Student: The surface this minibinder covers is a mostly helical face with neighbouring loops, rich in charged side chains. It belongs to a zinc finger CGNR domain-containing protein.

The target is: MSKIAEGAEAAETGGAVEIPEFRAGSGRLSLDFIRTLRWRGSEDADEELATPEALIAWVRLLGPYAPDAAIPAPTSRTLRAAHETRETVHALLQAARTTTVADCPQDARKLLNKMASAPTPHPVLDAHGTLTHTAADPIAATLAAIARDALDLATSPLLARVRDCAGPNCGAWFLDTSRPGTRRWCSMDRCGNQAKKSTWRSRHPNAG

The 70-residue binder starts as: QDEDMLEFFKLRYRLFISEVRFIEHKHRQKKKSGGGDDDDFVRQLYYAFKQFLSQIKNFLELDKEEEEEQ

In silico complex, binder last:
Amino acid sequence: MSKIAEGAEAAETGGAVEIPEFRAGSGRLSLDFIRTLRWRGSEDADEELATPEALIAWVRLLGPYAPDAAIPAPTSRTLRAAHETRETVHALLQAARTTTVADCPQDARKLLNKMASAPTPHPVLDAHGTLTHTAADPIAATLAAIARDALDLATSPLLARVRDCAGPNCGAWFLDTSRPGTRRWCSMDRCGNQAKKSTWRSRHPNAG
Amino acid sequence: QDEDMLEFFKLRYRLFISEVRFIEHKHRQKKKSGGGDDDDFVRQLYYAFKQFLSQIKNFLELDKEEEEEQ
């Protein structure tokens, strides 16, 4: 077998990196970020930010940058920092939601304060009136913005509107901004309709 | 190097302990309300521990890759 043929096969396989279908729409950047550990706390928990390419894709989808903005590939150190930030944000919000924000571990609090002090994306208004954002290091700037969002949410009256999604295969946290304050699903299209279909089938079984 | 590894372990350990405390807190609240399933409580602790081990393993793999990138 030729070394050239093996190299071509490897190159083609390497270009087929699987990117998760990320779930936006939680209402806050920090909540969109912590849901990237899918099915947290279960046997089926799944790391959606497993590769540099996945992290880039998340930042492109959820970040404020122009569609064509260059996002340099993160190092393994940067990917580790993203995971650390995510888990630390989760610990902060969990303490704030269940007991008090002061119960957040000291190490987590110090890490988030340090992250939040770093530069965030800078707004730029172009000549056509379009607002975009730029950063010298887009991934690091997005992590800083996530940390700032988490600190704000954890200490905000809005925390009382953070809900667990009622979807049978979800459980992600989201901010209920509806006027009634009774929203049950993080996404009607993704979770609400699935729950309603499941409930309907339970009431109308295929019995003979 | 070893000091960085120790600081990482400390953070991950404290996050794990915090999760255990919240699982215990939620279970205690459910028991006060006349509910509370001890099997579900133990299951939640088990999955928290498995997730902790998975995160330690992931950290070690990423740290190894970082050294190779240098």

Tutor: The binder lays two helices across that face. All structures and binding effects here are computed predictions, with no experimental measurement behind them. Each step is compared with the parent sequence, the best design so far.

Student: Binder Leu15, in the first helix, rests against target Glu87. Does L15K push predicted affinity up or down?

Tutor: Down, by a lot, and no reliable bound pose emerges. Lysine might seem to suit a glutamate, but the site probably needs leucine's nonpolar bulk against the glutamate's carbon stem.

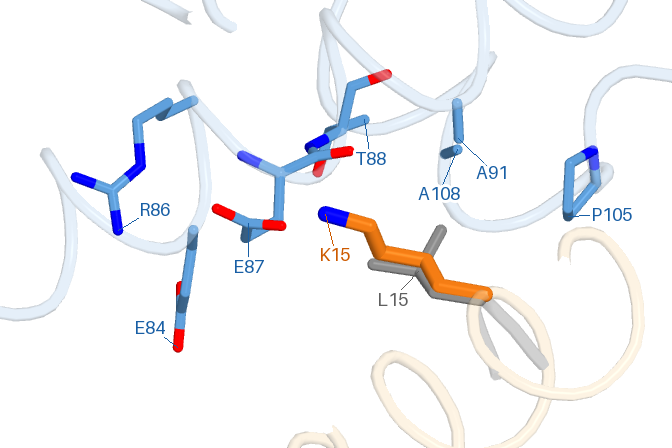
L15K is overlaid on the parent pose near target Glu87, Thr88 and Ala91, with the old side chain gray, the new orange and target residues blue. Throughout, dashed lines are the polar contacts of just the one model drawn; the text goes by what most predictions agree on, which may be fewer bonds.

Student: Binder Glu19 and Glu65 hydrogen-bond to target Gln94 and Ser76, respectively. I only have budget for predicted improvements. Does E19V+E65M qualify?

Tutor: It doesn't; predicted binding drops sharply. The binder's placement becomes uncertain. Neither nonpolar side chain can make those hydrogen bonds, though the blame can't be divided.

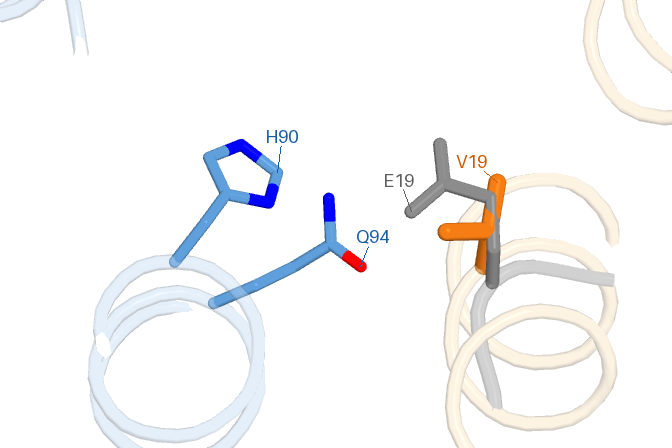
E19V is shown beside target His90 and Gln94.

Student: Binder Arg12 lies against target Glu84, while binder Tyr47 touches target Ser42 and hydrogen-bonds to Glu43. Does R12Y+Y47K make the association less stable?

Tutor: Yes, the modelled association is less stable. Without a dependable pose, there are no contacts to explain why.

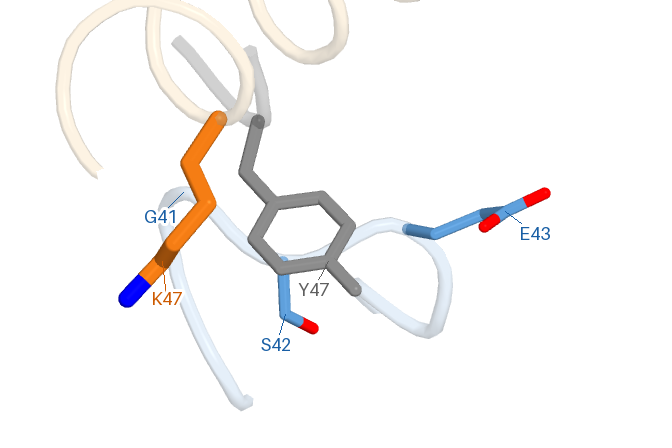
Y47K is shown by target Gly41, Ser42 and Glu43.

Student: Binder Asp4 has no steady partner, and binder Phe22 leans on target Gln94 and Thr98. Is binding enhanced by D4E+F22V?

Tutor: Yes, predicted binding is enhanced, and this becomes the parent sequence. Binder Glu4 forms a salt bridge with target Arg77, plausibly thanks to its longer reach. Binder Val22 keeps both neighbours, although binder Glu19 loses its hydrogen bond. Either replacement could account for the gain.

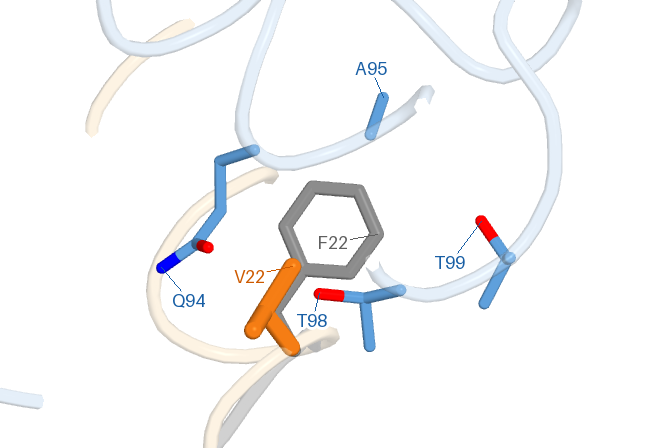
F22V is shown near target Gln94 and Thr98.

Student: Binder Leu15 sits on target Glu87, and binder Tyr47 on the target loop from Gly41 to Glu43. Would L15F+Y47M bind any differently from the parent sequence?

Tutor: Yes, far more weakly in the prediction, with no settled pose. A rigid ring may fit poorly in leucine's place, but this pair alone can't establish that.

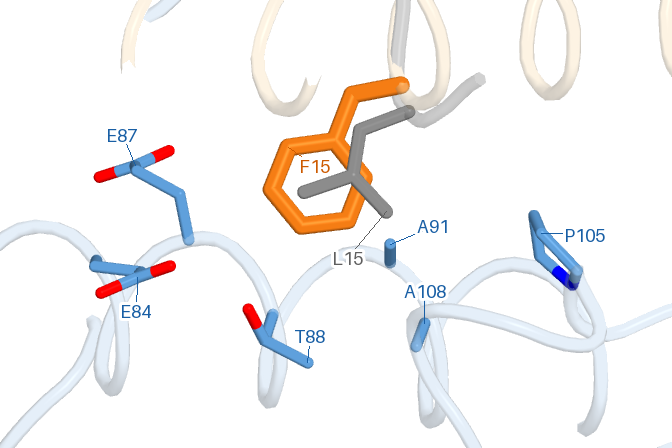
L15F is shown among target Glu87, Thr88, Ala91 and Ala108.

Student: In the second helix, binder Gln55 hydrogen-bonds to target Glu87, and binder Glu66 forms salt bridges with target Arg77 and Arg80. Does Q55K+E66D move affinity up or down?

Tutor: Predicted affinity goes far down, and the arrangement is unresolved. Aspartate may be too short to reach both arginines, or lysine may be a poor substitute for glutamine.

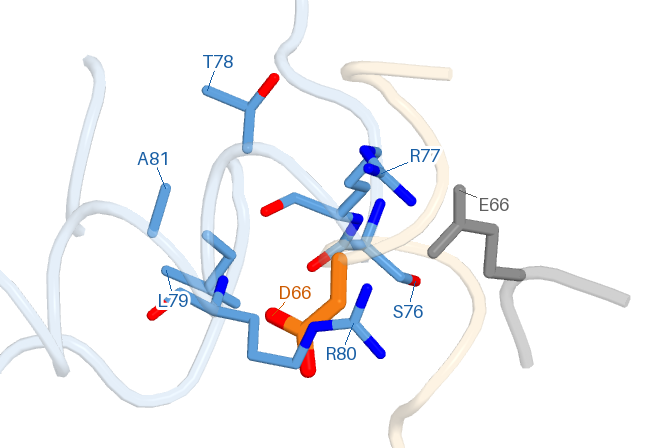
E66D is overlaid on the parent pose near target Arg77 and Arg80.

Student: Binder Glu65 still hydrogen-bonds to target Ser76. Does E65R earn a place in my budget?

Tutor: It does; predicted binding goes up, and the replacement is kept. Binder Arg65 only grazes target Ala50 and Ser76, so contacts don't explain the gain. Removing negative charge from the binder's very acidic end may help.

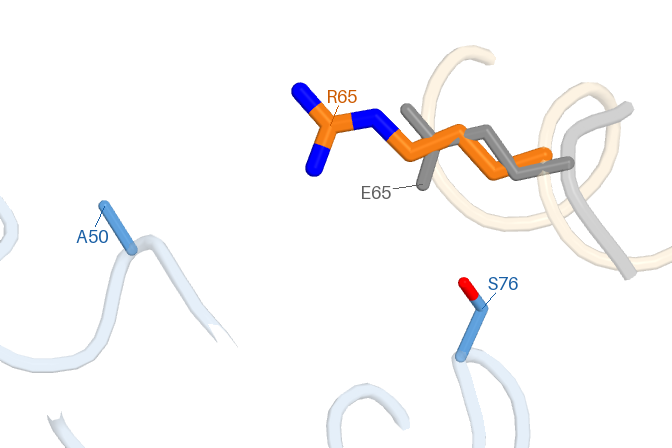
E65R is shown near target Ala50 and Ser76.

Student: Binder Tyr47 contacts target Ser42 and Glu43, and binder Phe59 lies on target Arg80. Does Y47M+F59M destabilize the association?

Tutor: No, the computed association becomes more stable, and both carry forward. Binder Met47 keeps those loop contacts without the hydrogen bond, while binder Met59 just brushes target Arg80, so the cause is unclear. Methionine's acceptability at 47 does cast suspicion on L15F in the earlier pair.

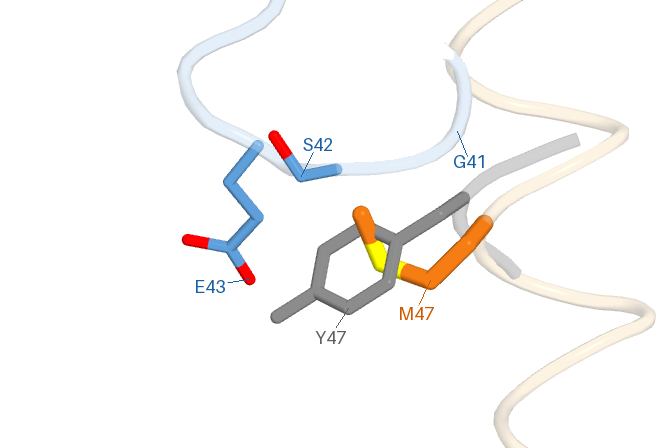
Y47M is shown beside target Gly41, Ser42 and Glu43.

Student: Binder Leu11 and Arg14 both touch target Asp107, the arginine through a salt bridge. Does L11V+R14D enhance binding?

Tutor: No, predicted binding is greatly diminished. Binder Val11 touches target Asp107 and Ala108, but binder Asp14 puts a negative charge beside that same aspartate. Binder Val22 and His25 also lose contacts. Trading attraction for repulsion is the likeliest cause, though it isn't isolated.

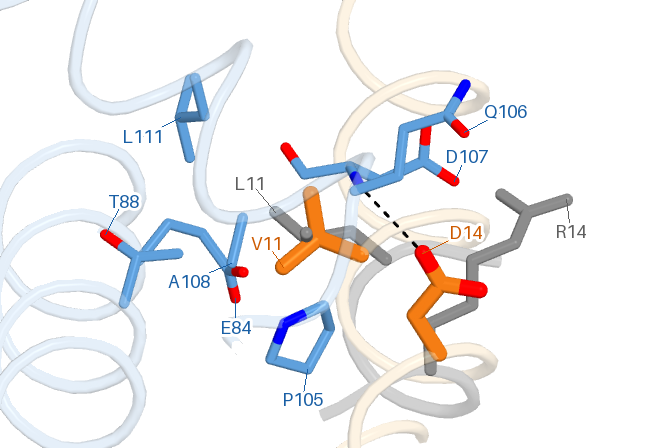
L11V+R14D is shown around target Pro105, Asp107 and Ala108.

Student: Binder Arg65 hardly reaches target Ala50 and Ser76. Would reverting it with R65E change binding?

Tutor: Yes, binding is expected to be much weaker, even though the hydrogen bond to target Ser76 returns. This fits the idea that charge matters more here than that bond.

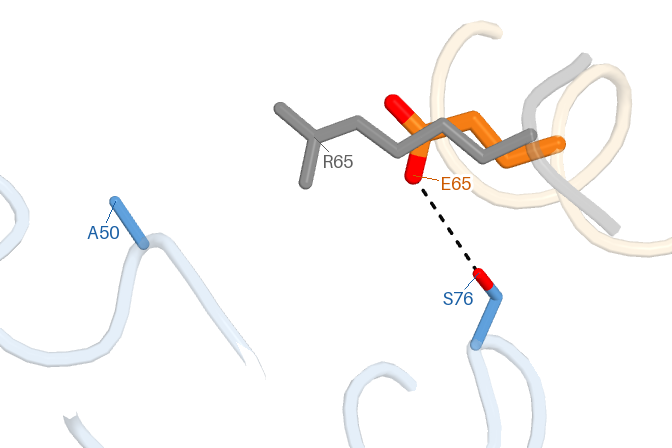
R65E is shown near target Ala50 and Ser76.

Student: Binder Ser18 touches target Pro105, and binder Glu61 has no lasting contact. What's your opinion of S18F+E61K: affinity up or down?

Tutor: Neither, it seems from the prediction, so the parent sequence stays. Binder Phe18 spreads over target Ala91, Gln94, Ala95, Asp103 and Pro105, while binder Lys61 finds no partner. The extra contact may add little, or the replacements may cancel.

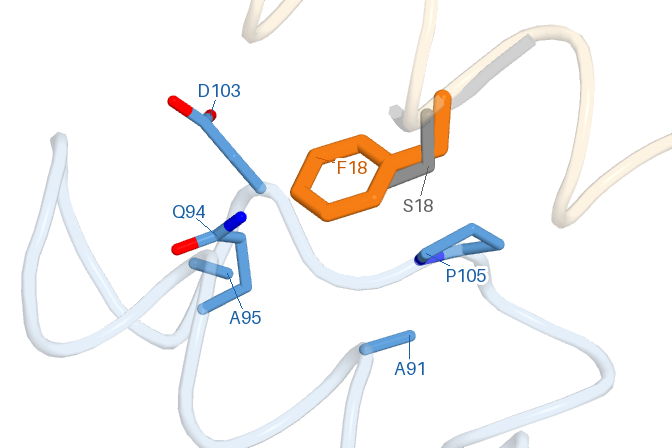
S18F is shown among target Ala91, Gln94, Ala95, Asp103 and Pro105.

Student: Binder Leu15 rests on target Glu87, and binder Arg65 skims target Ala50 and Ser76. Does L15Y+R65I qualify for my budget?

Tutor: It doesn't; computed binding falls steeply, with no trustworthy pose. As with phenylalanine, a ring at 15 may crowd the site, though losing the arginine could contribute.

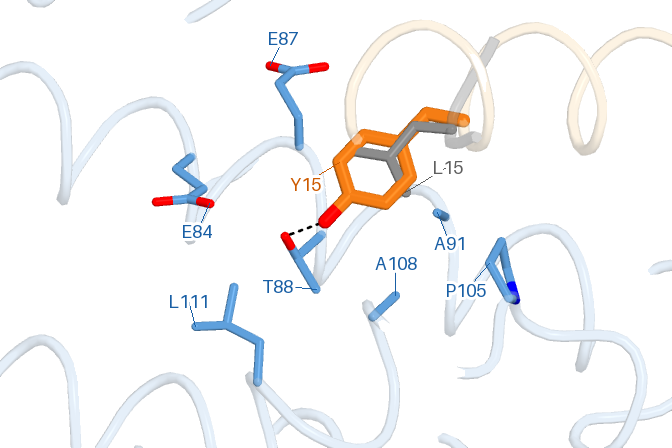
L15Y is shown among target Glu87, Thr88, Ala108 and Leu111.

Student: Binder Glu19 lightly touches target Gln94, and binder Gln51 hydrogen-bonds to the backbone of target Gly41. Does E19Y+Q51R make the complex less stable?

Tutor: Yes, much less stable in the model. Binder Tyr19 hydrogen-bonds to target His90 and meets Ala91 and Gln94, but binder Arg51 presses against target Arg40. Repulsion between the arginines may outweigh the new contacts.

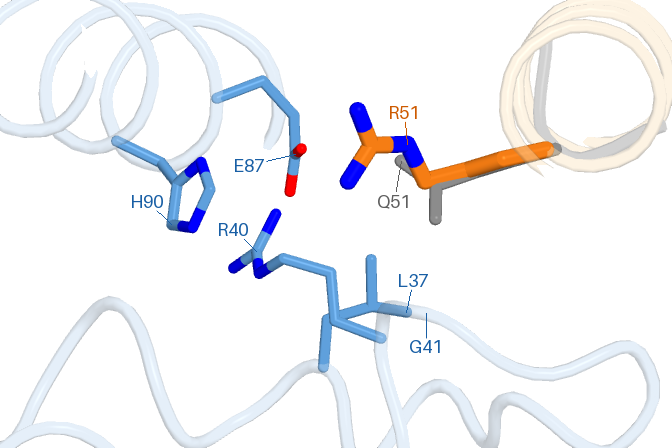
Q51R is shown near target Leu37, Arg40 and Gly41.

Student: Binder Phe8 lies across target Arg80 and Glu84, and binder Glu66 pairs with target Arg77 and Arg80. Is binding enhanced by F8A+E66K?

Tutor: No, predicted binding is severely diminished, and the binder can't be placed reliably. Lysine would presumably repel the arginines, while alanine gives up the ring's packing surface.

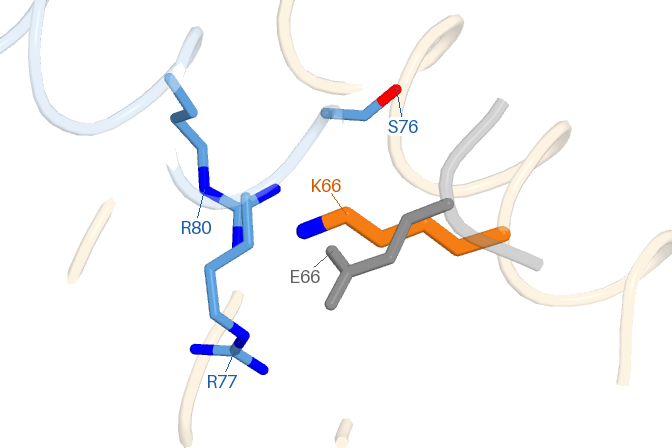
E66K is overlaid on the parent pose beside target Ser76, Arg77 and Arg80.

Student: Binder Glu4 pairs with target Arg77, and binder Leu62 nestles against target Leu79 and Arg80. Would E4L+L62V bind differently from the parent sequence?

Tutor: Yes, far more weakly by prediction, with no clear pose. Leucine can't form the salt bridge, and valine is shorter and less suited to a helix, so either may be responsible.

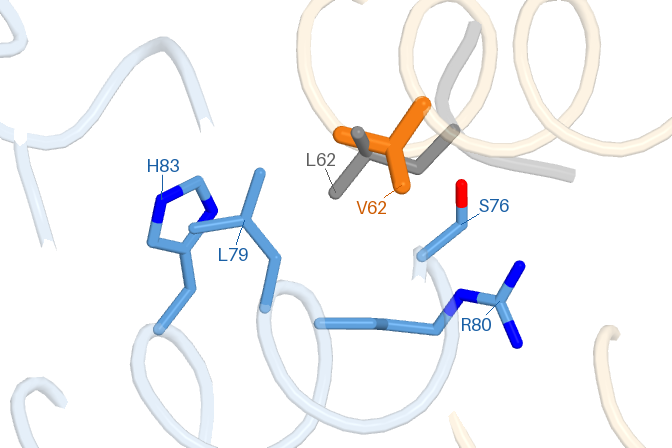
L62V is shown near target Leu79, Arg80 and His83.

Student: Binder Ser18 touches target Pro105, and binder Met59 grazes target Arg80. Does S18F+M59L push affinity up or down?

Tutor: Up, in the prediction, and both join the parent sequence. Binder Phe18 again covers the target patch around Ala91, Ala95 and Pro105, and binder Leu59 settles against target Arg80, while binder Val22 loses target Thr98. Since S18F+E61K is flat, the leucine may matter, but neither replacement appears alone.

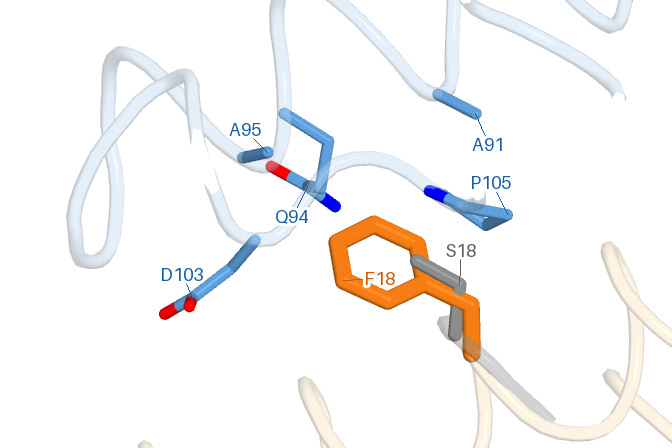
S18F is shown with target Ala91, Gln94, Ala95, Asp103 and Pro105.

Student: Binder Val22 rests on target Gln94. Is V22S worth my budget?

Tutor: It isn't; predicted binding goes down. Binder Ser22 scarcely reaches target Gln94, and binder Lys26 loses target Thr98. Binder Glu19 regains its hydrogen bond to target Gln94, which apparently can't make up for the lost packing.

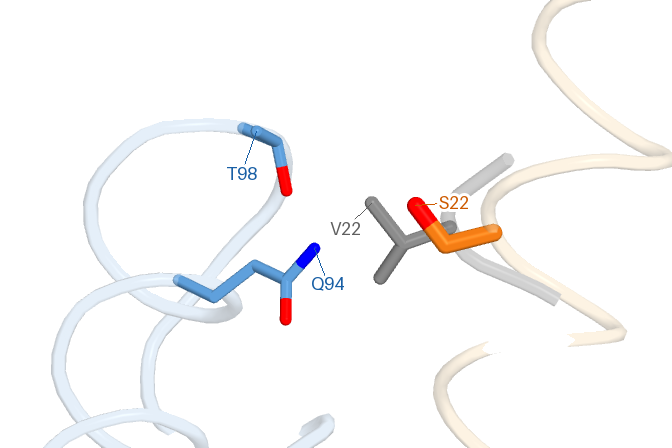
V22S is shown beside target Gln94 and Thr98.

Student: Which design comes out best overall?

Tutor: The one carrying D4E+S18F+F22V+Y47M+F59L+E65R, with a confidently modelled interface and far better predicted binding than the start.

Its sequence is: QDEEMLEFFKLRYRLFIFEVRVIEHKHRQKKKSGGGDDDDFVRQLYMAFKQFLSQIKNLLELDKREEEEQ

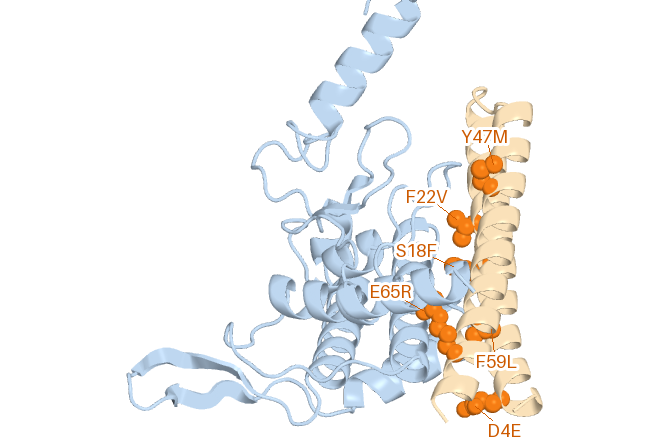
The final complex is shown with the target pale blue, the binder pale orange and side chains that differ from the start as orange spheres.

Student: So what does this target want from a binder?

Tutor: The predictions favor nonpolar packing flanked by matched charges. In the first helix, that means binder Leu15 on target Glu87 and Thr88, supported by binder Phe8, Leu11, Phe18 and Val22. In the second, binder Leu59 and Leu62 lie against target Arg80, and binder Met47 meets target Glu43. For charge, they favor binder Glu4 and Glu66 facing the target's Arg77 and Arg80 patch, and binder Arg14 facing target Asp107. Neutral Gln51 on the binder suits the loop near target Arg40.

Single replacements argue against lysine at binder position 15, serine at 22, and glutamate in place of arginine at 65. Paired ones, with less certainty, disfavor rings at 15, shorter side chains at 8, 62 or 66, and charges at 14, 51 or 66 that repeat those of their target neighbours.